Client: The target is a phosphoribosyltransferase domain-containing protein from Balneolaceae.

Target sequence: MMILLDSKHMHRTIKRMSYQILEEAGDSSVCLVGINSRGFALAGILKESLDEVMPNPADIYQFREKSDETILFRNPPSESQILVIVDDVIFSGETMFNCFQKIPELFLYQKICVTVLADRGHRKFPILAGIVGLHVPTKLNEHVELLLDGNKPGQLVLIKR

Starting minibinder: MKILSPEMHKRFNEVFFKYFLKQGLISSLEDFYILAKEKYKEFVELSEEEQEKILSSLEEFLQ

Folding the sequences together gives this model.
Amino acid sequence: MMILLDSKHMHRTIKRMSYQILEEAGDSSVCLVGINSRGFALAGILKESLDEVMPNPADIYQFREKSDETILFRNPPSESQILVIVDDVIFSGETMFNCFQKIPELFLYQKICVTVLADRGHRKFPILAGIVGLHVPTKLNEHVELLLDGNKPGQLVLIKR
Amino acid sequence: MKILSPEMHKRFNEVFFKYFLKQGLISSLEDFYILAKEKYKEFVELSEEEQEKILSSLEEFLQ
Repeated sequence: MMILLDSKHMHRTIKRMSYQILEEAGDSSVCLVGINSRGFALAGILKESLDEVMPNPADIYQFREKSDETILFRNPPSESQILVIVDDVIFSGETMFNCFQKIPELFLYQKICVTVLADRGHRKFPILAGIVGLHVPTKLNEHVELLLDGNKPGQLVLIKR
Repeated sequence: MKILSPEMHKRFNEVFFKYFLKQGLISSLEDFYILAKEKYKEFVELSEEEQEKILSSLEEFLQ
């Protein structure tokens, strides 16, 4: 197991990613959708950073890939809001597309942004993330994993199997 | 703007995503959103019969 980002570099990377989201938003507010527990944990830290500088708090929701539950959005989508889909690691892109498909009234947002902490580069679906923390081209027997510390991002690691 | 049923929206996304990829029009989900949003605005105003004809025709092409 190799550490790709320790806790200190992780926080710096997430902070940079939040400024990239801020640039994409312009005058719009932000709606974050975190994929599963790890994507949601990352989205939580992004929300903390965004809320420090934006006039309106970012909305945050969780998409659970293995659940039939519908995401219950507290606010309707609008052209004054961008949608940011957040995951920890992108590999084939399939999970990201599945999340995209389950967002209600999807086309009422100003635009979407795809944000990931790590991009492994092995696309089954050719989905390029617009905001990437770290590009980590891996071999097929190598996996990248975000380790959580409680419910917060801890370390990013490479695991050989 | 009218909205589609969840099932029809899923089908719309799958069909047009594959179509735009095959035509070389997109390379990202962000690219897809821009083009699909434009097509969606036209699509939702059509009758259910017209919607079915369009999607069925594209699905046949994509086989």

Consultant: Every structure here is computed, and every verdict on binding comes from a predicted interface score rather than a measurement.

Client: How does the binder fare with Lys10Glu/Phe17Lys/Glu30Leu?

Consultant: It takes a large predicted loss, with no reliable placement. In the parent, Lys10 only grazes target Gln101, Phe17 rests against target Phe97 and Ile127, and Glu30 hydrogen-bonds to the backbone of target Val114 and Gly130. Burying a charge at 17 or removing the carboxylate at 30 could each be costly.

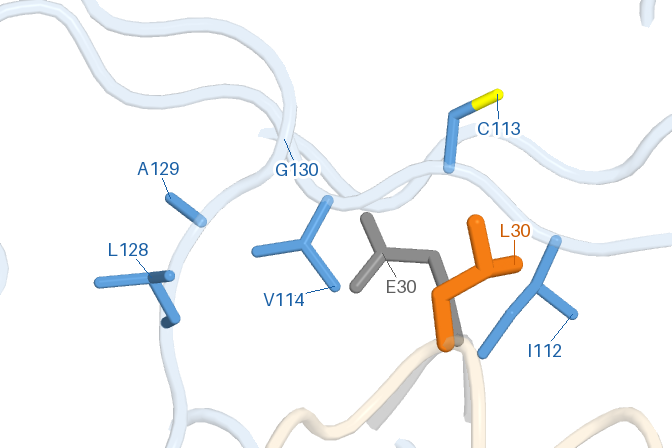
Glu30Leu is overlaid on the parent's pose near target Val114 and Gly130, with the old side chain gray, the new orange and target residues blue. These views use one predicted model apiece and draw its polar contacts as dashes; only those that persist from model to model count as bonds in the text.

Client: And Asp31Glu?

Consultant: It is level by the score, so the parent stays. Neither acid holds a steady contact with the target. Nearby, binder Ser27 gains a backbone hydrogen bond to target Leu128 and binder Leu29 trades target Ile112 for Met96, to no net effect.

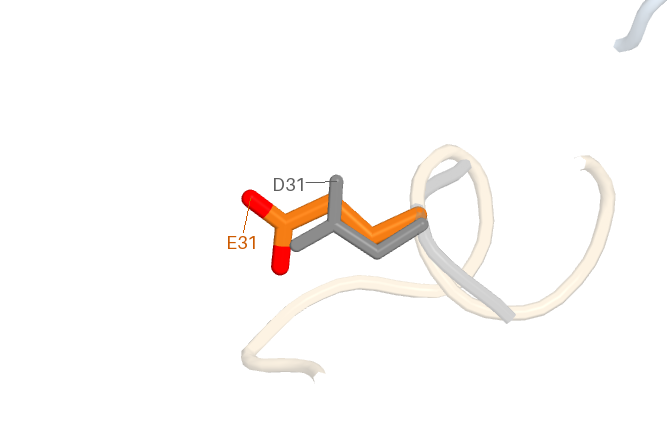
Asp31Glu is shown with no target residue close enough to draw.

Client: What about Phe17Tyr/Ala36Trp/Lys37Val?

Consultant: This mutant is far inferior by the score, and its pose is uncertain. Tyrosine brings a hydroxyl to a nonpolar contact, tryptophan may crowd target Phe107 where Ala36 fits, and valine cannot keep Lys37's salt bridge to target Glu79. Their effects cannot be separated.

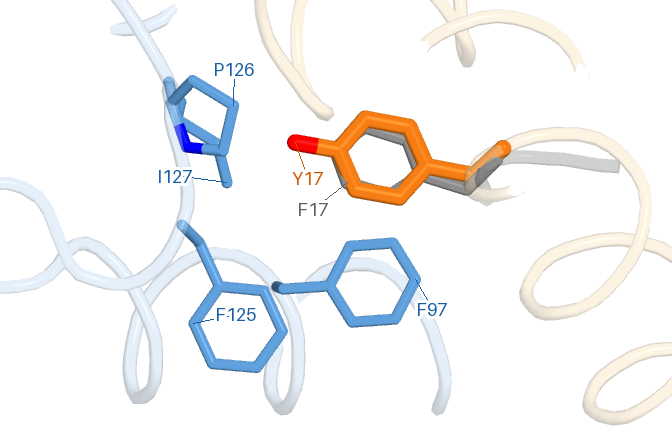
Phe17Tyr is overlaid on the parent's pose beside target Phe97 and Ile127.

Client: What does Glu30Tyr do alone?

Consultant: It is computed to be unfavorable, leaving no dependable pose. Glu30 lies along the target strand from Ile112 to Val114, and a bulky ring probably cannot reproduce its hydrogen bonds to the target's backbone.

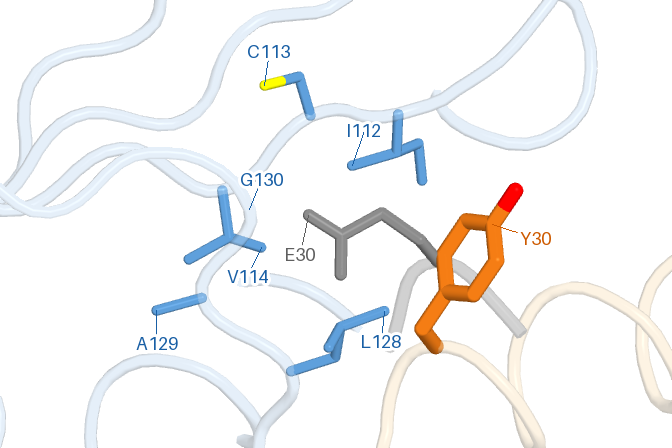
Glu30Tyr is shown beside target Ile112, Cys113, Val114 and Gly130.

Client: And Met1Trp/Lys10Arg/Glu30Val?

Consultant: The predicted loss is large, and the binder finds no settled position. Met1 normally touches target Leu108, and arginine keeps the charge at 10. Valine's side chain cannot hydrogen-bond as Glu30 does, a plausible cause, though not an isolated one.

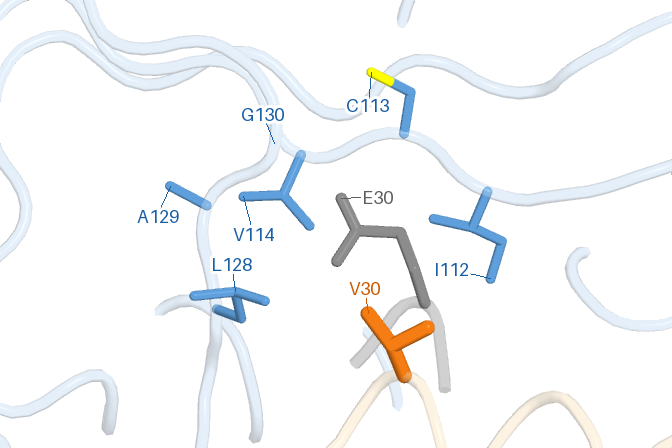
Glu30Val is shown near target Val114 and Gly130.

Client: How about Ile3Thr/Asn13Ala/Glu42Ser?

Consultant: That is computed to be strongly unfavorable, without a trustworthy pose. In the parent, Ile3 brushes target Glu105, Asn13 sits loosely near target Phe100 and Gln101, and Glu42 has no steady partner. Such light contacts do not explain the result.

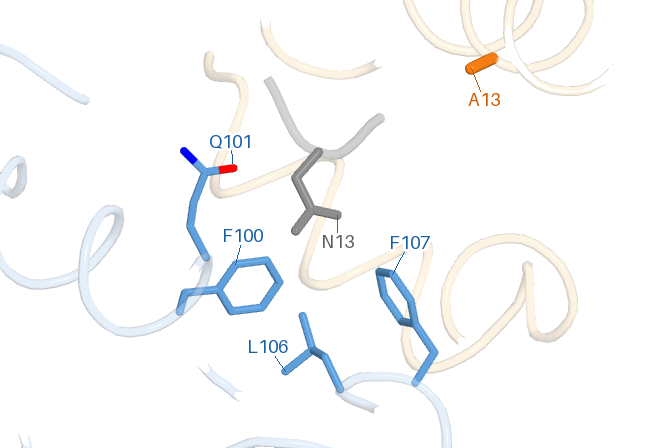
Asn13Ala is overlaid on the parent's pose near target Phe100, Gln101 and Phe107.

Client: What happens with Phe17Gly/Ser28Asp/Ala36Gln?

Consultant: It ranks far below the parent by the score and cannot be placed reliably. Glycine removes the ring that meets target Phe97 and may loosen the first helix. Glutamine puts a longer, polar group against target Phe107, while Ser28 hardly reaches target Leu128 to begin with.

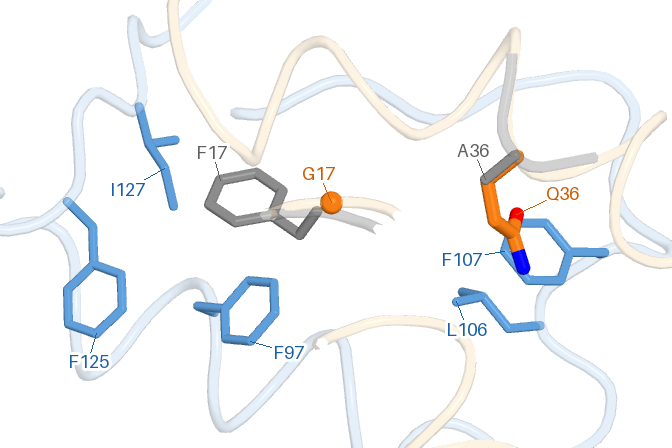
Phe17Gly and Ala36Gln are overlaid on the parent's pose near target Phe97, Phe107 and Ile127.

Client: And His9Gln/Glu14Gln/Asp31Glu?

Consultant: This is a predicted gain and becomes the parent. Gln9 leans on target Phe107 as histidine did. Position 14 exchanges a hydrogen bond to target Gln101 for packing against target Phe97. Glu31 still has no steady contact, and binder Ser27 again bonds to target Leu128. Since Asp31Glu alone was neutral, the glutamines probably contribute, singly or together.

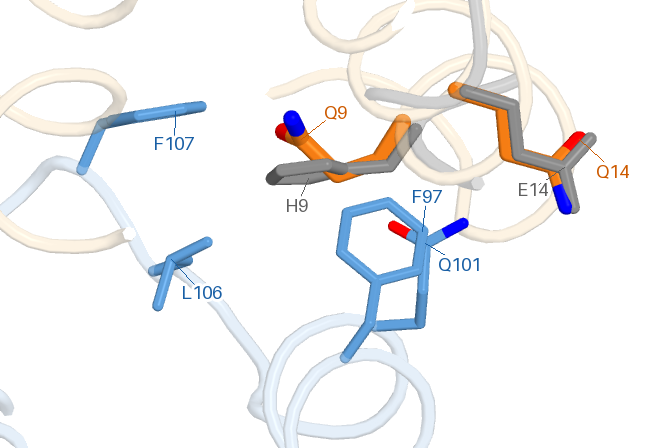
Glu14Gln and His9Gln are shown with target Phe97, Gln101, Leu106 and Phe107.

Client: From there, what about Asn13Gln/Glu30Tyr/Tyr33Val?

Consultant: It is far inferior by the score, with no clear pose. Asn13's hydrogen bond to target Gln101 may be disturbed, and Glu30Tyr was already unfavorable alone. Tyr33 nestles among target Phe100, Phe107 and Ile112 and bonds to the backbone of target Leu106 and Tyr109. Valine has neither its reach nor its hydroxyl.

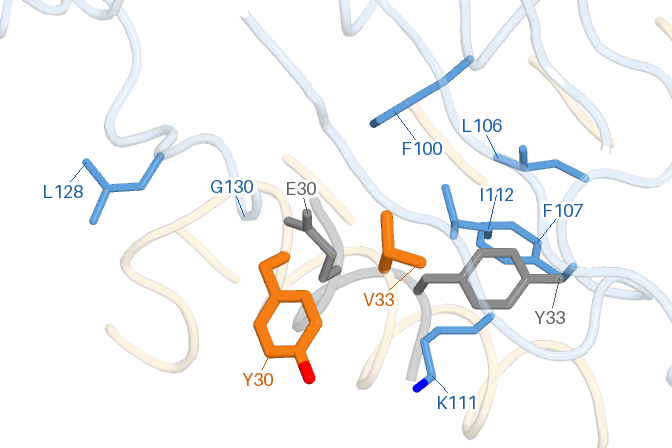
Tyr33Val and Glu30Tyr are shown near target Phe100, Phe107, Ile112 and Gly130.

Client: And Asn13Val by itself?

Consultant: A large predicted loss follows, and the placement becomes unreliable. Valine cannot make Asn13's side-chain hydrogen bond to target Gln101, which may matter in this particular parent.

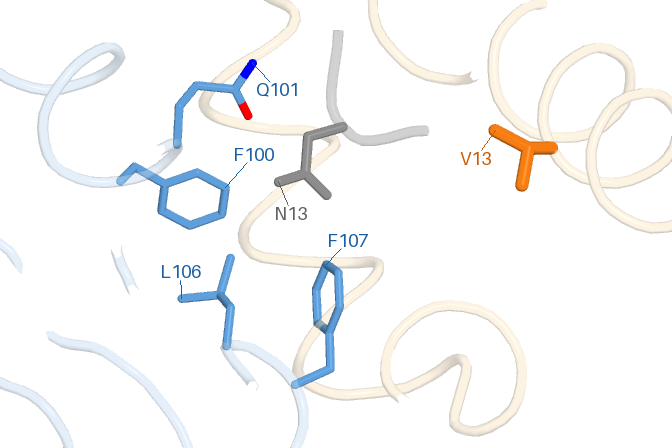
Asn13Val is overlaid on the parent's pose beside target Phe100 and Gln101.

Client: How does Leu21Tyr/Ser27Ile/Ala36Leu come out?

Consultant: It is computed to be very unfavorable and yields no firm pose. All three side chains grow: Leu21 against target Pro126, Ala36 against target Phe107, and Ser27 in the loop whose backbone bonds to target Leu128. Crowding is plausible, but its location is unresolved.

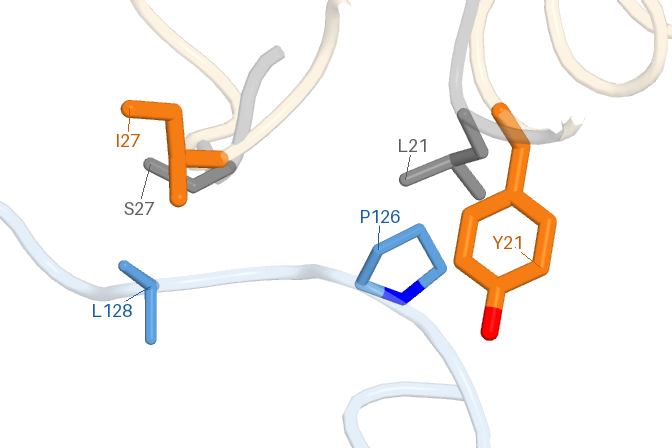
Ser27Ile and Leu21Tyr are shown with target Pro126 and Leu128.

Client: What about Lys10Glu/Asn13Ala/Gln14Glu?

Consultant: It is far superior by the score and takes over as parent. Position 10 goes from a backbone hydrogen bond with target Gln101 to packing against target Gln101 and Lys102, where an acid suits the positive charge. Ala13 gives up asparagine's hydrogen bond, and both it and the restored Glu14 touch the target only lightly.

Meanwhile, binder Gln9 gains hydrogen bonds to the backbone of target Gln101, Ile103 and Leu106. The smaller residue at 13 may let it settle there, though no single change can take the credit. Lys10Glu and Asn13Ala each appeared in earlier losses, so context matters.

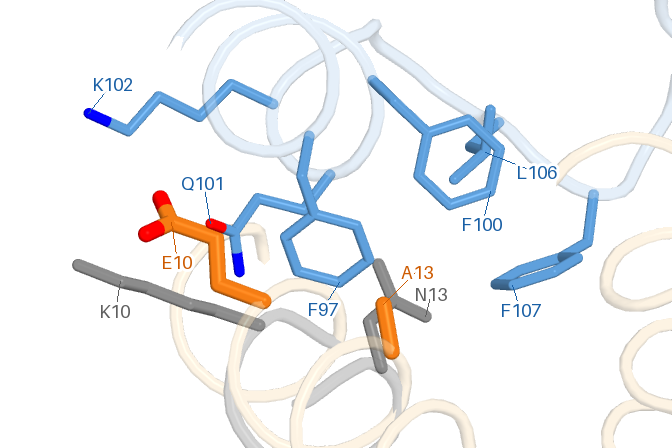
Asn13Ala and Lys10Glu are shown near target Phe100, Gln101 and Lys102.

Client: And Gln9Leu/Glu10Asp/Phe17Lys?

Consultant: The mutant suffers a large predicted loss and has no convincing pose. Leucine lacks Gln9's hydrogen-bonding amide, and aspartate has less reach toward target Lys102. Lysine brings a charge where Phe17 meets target Phe97, Phe125 and Ile127. Any of these could contribute.

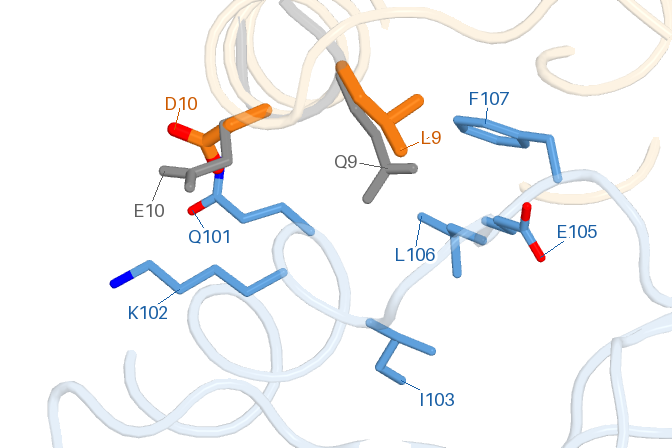
Gln9Leu and Glu10Asp are overlaid on the parent's pose near target Gln101, Lys102, Ile103 and Leu106.

Client: What does Ala13Val do?

Consultant: It is computed to be favorable and is carried forward. Alanine only skims the target, whereas valine fills in against target Phe97, Phe100, Gln101 and Phe107. The earlier Asn13Val mutant differs only in having Lys10 and Gln14, so valine's benefit appears to depend on its neighbors, perhaps through how they seat the helix.

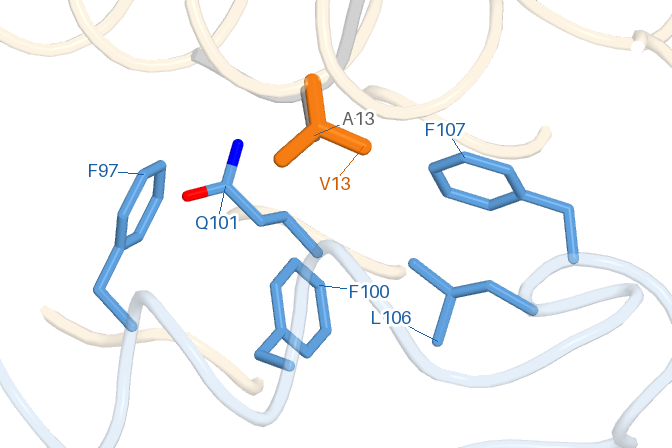
Ala13Val is shown among target Phe97, Phe100, Gln101 and Phe107.

Client: And Leu29Gly?

Consultant: It is far inferior by the score. Leu29 fits among target Phe97, Phe100, Val114 and Ile127, which glycine can at most graze, and binder Tyr33 also loses target Phe100. New contacts from binder Gln9 and Glu14 apparently cannot offset the emptied hydrophobic site.

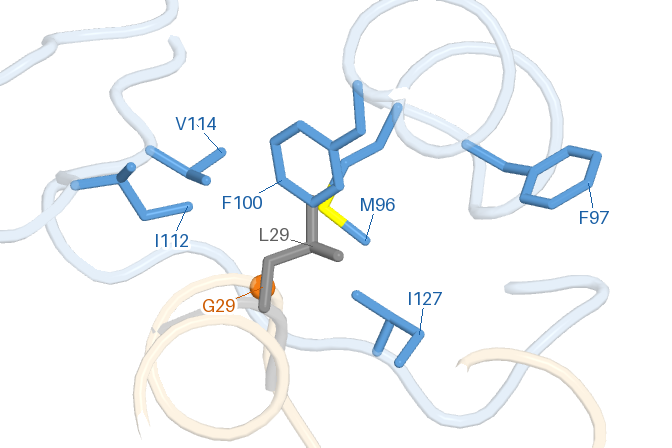
Leu29Gly is shown with target Phe97, Phe100, Val114 and Ile127.

Client: What about Leu29Lys?

Consultant: That is a large predicted loss, with no reliable pose. Lysine has the length, but would carry a charge into the same nonpolar site. Together with glycine, it suggests this position needs hydrophobic bulk.

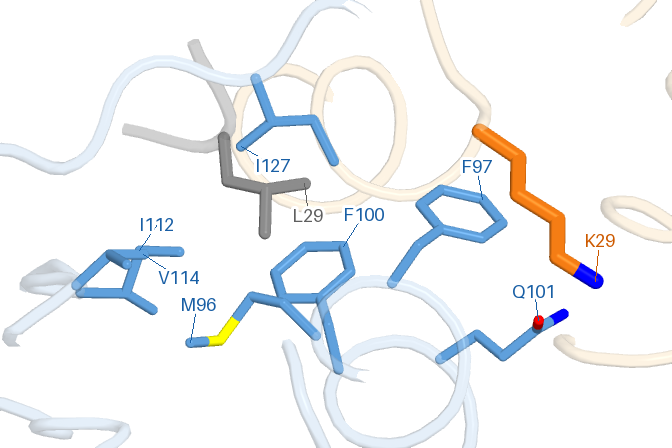
Leu29Lys is overlaid on the parent's pose among target Phe97, Phe100, Val114 and Ile127.

Client: And Tyr33Trp?

Consultant: It is computed to be unfavorable. Tryptophan keeps tyrosine's packing partners and adds target Gln110, and binder Lys37 gains a bond to the backbone of target Phe107. However, position 33 retains its hydrogen bond to target Leu106 while losing the one to target Tyr109. Tyrosine's hydroxyl geometry probably matters more than extra surface.

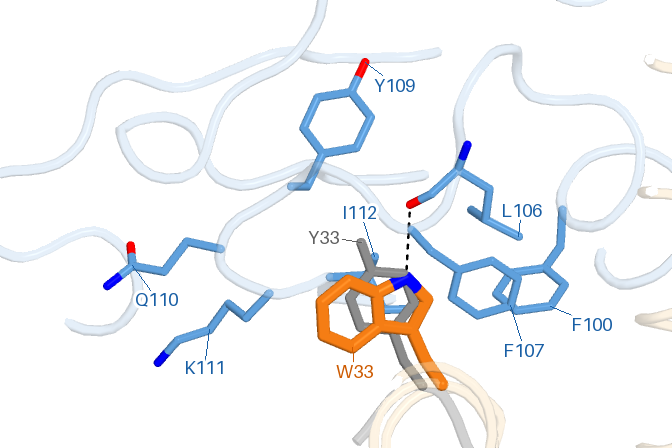
Tyr33Trp is shown with target Phe100, Leu106, Phe107, Tyr109 and Gln110.

Client: Which design is best overall?

Consultant: The Ala13Val mutant, which is far superior to the start by the score and has a confidently predicted interface. It carries His9Gln/Lys10Glu/Asn13Val/Asp31Glu, and its Glu10 forms a salt bridge with target Lys102.

Final sequence: MKILSPEMQERFVEVFFKYFLKQGLISSLEEFYILAKEKYKEFVELSEEEQEKILSSLEEFLQ

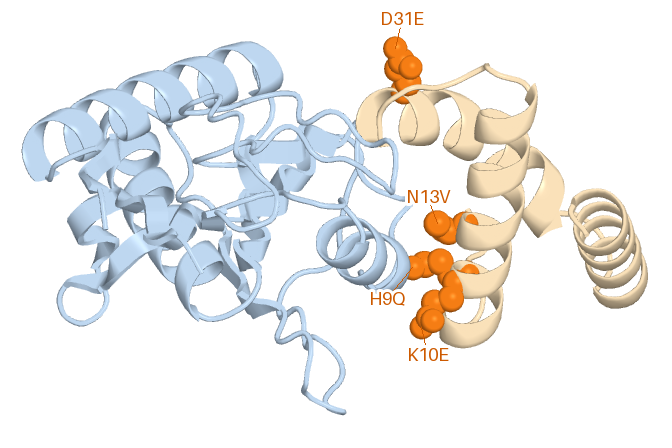
The final complex is shown with the target pale blue, the binder pale orange and side chains that differ from the start as orange spheres.

Client: So what does this target want from a binder?

Consultant: The predictions favor hydrophobic cover for target Phe97, Phe100, Phe107 and Ile127, bordered by hydrogen bonds to the target's backbone. On the binder, single changes support leucine at 29, glutamate at 30, tyrosine at 33 and, with Glu10 and Glu14 present, valine at 13.

Combined changes and contacts more tentatively support an amide at 9, glutamate at 10, phenylalanine at 17, a small residue at 36, and lysine at 37 facing target Glu79. The predictions argue against cavities or charges in the hydrophobic patch, larger rings that sacrifice backbone hydrogen bonds, and judging position 13 apart from its neighbors.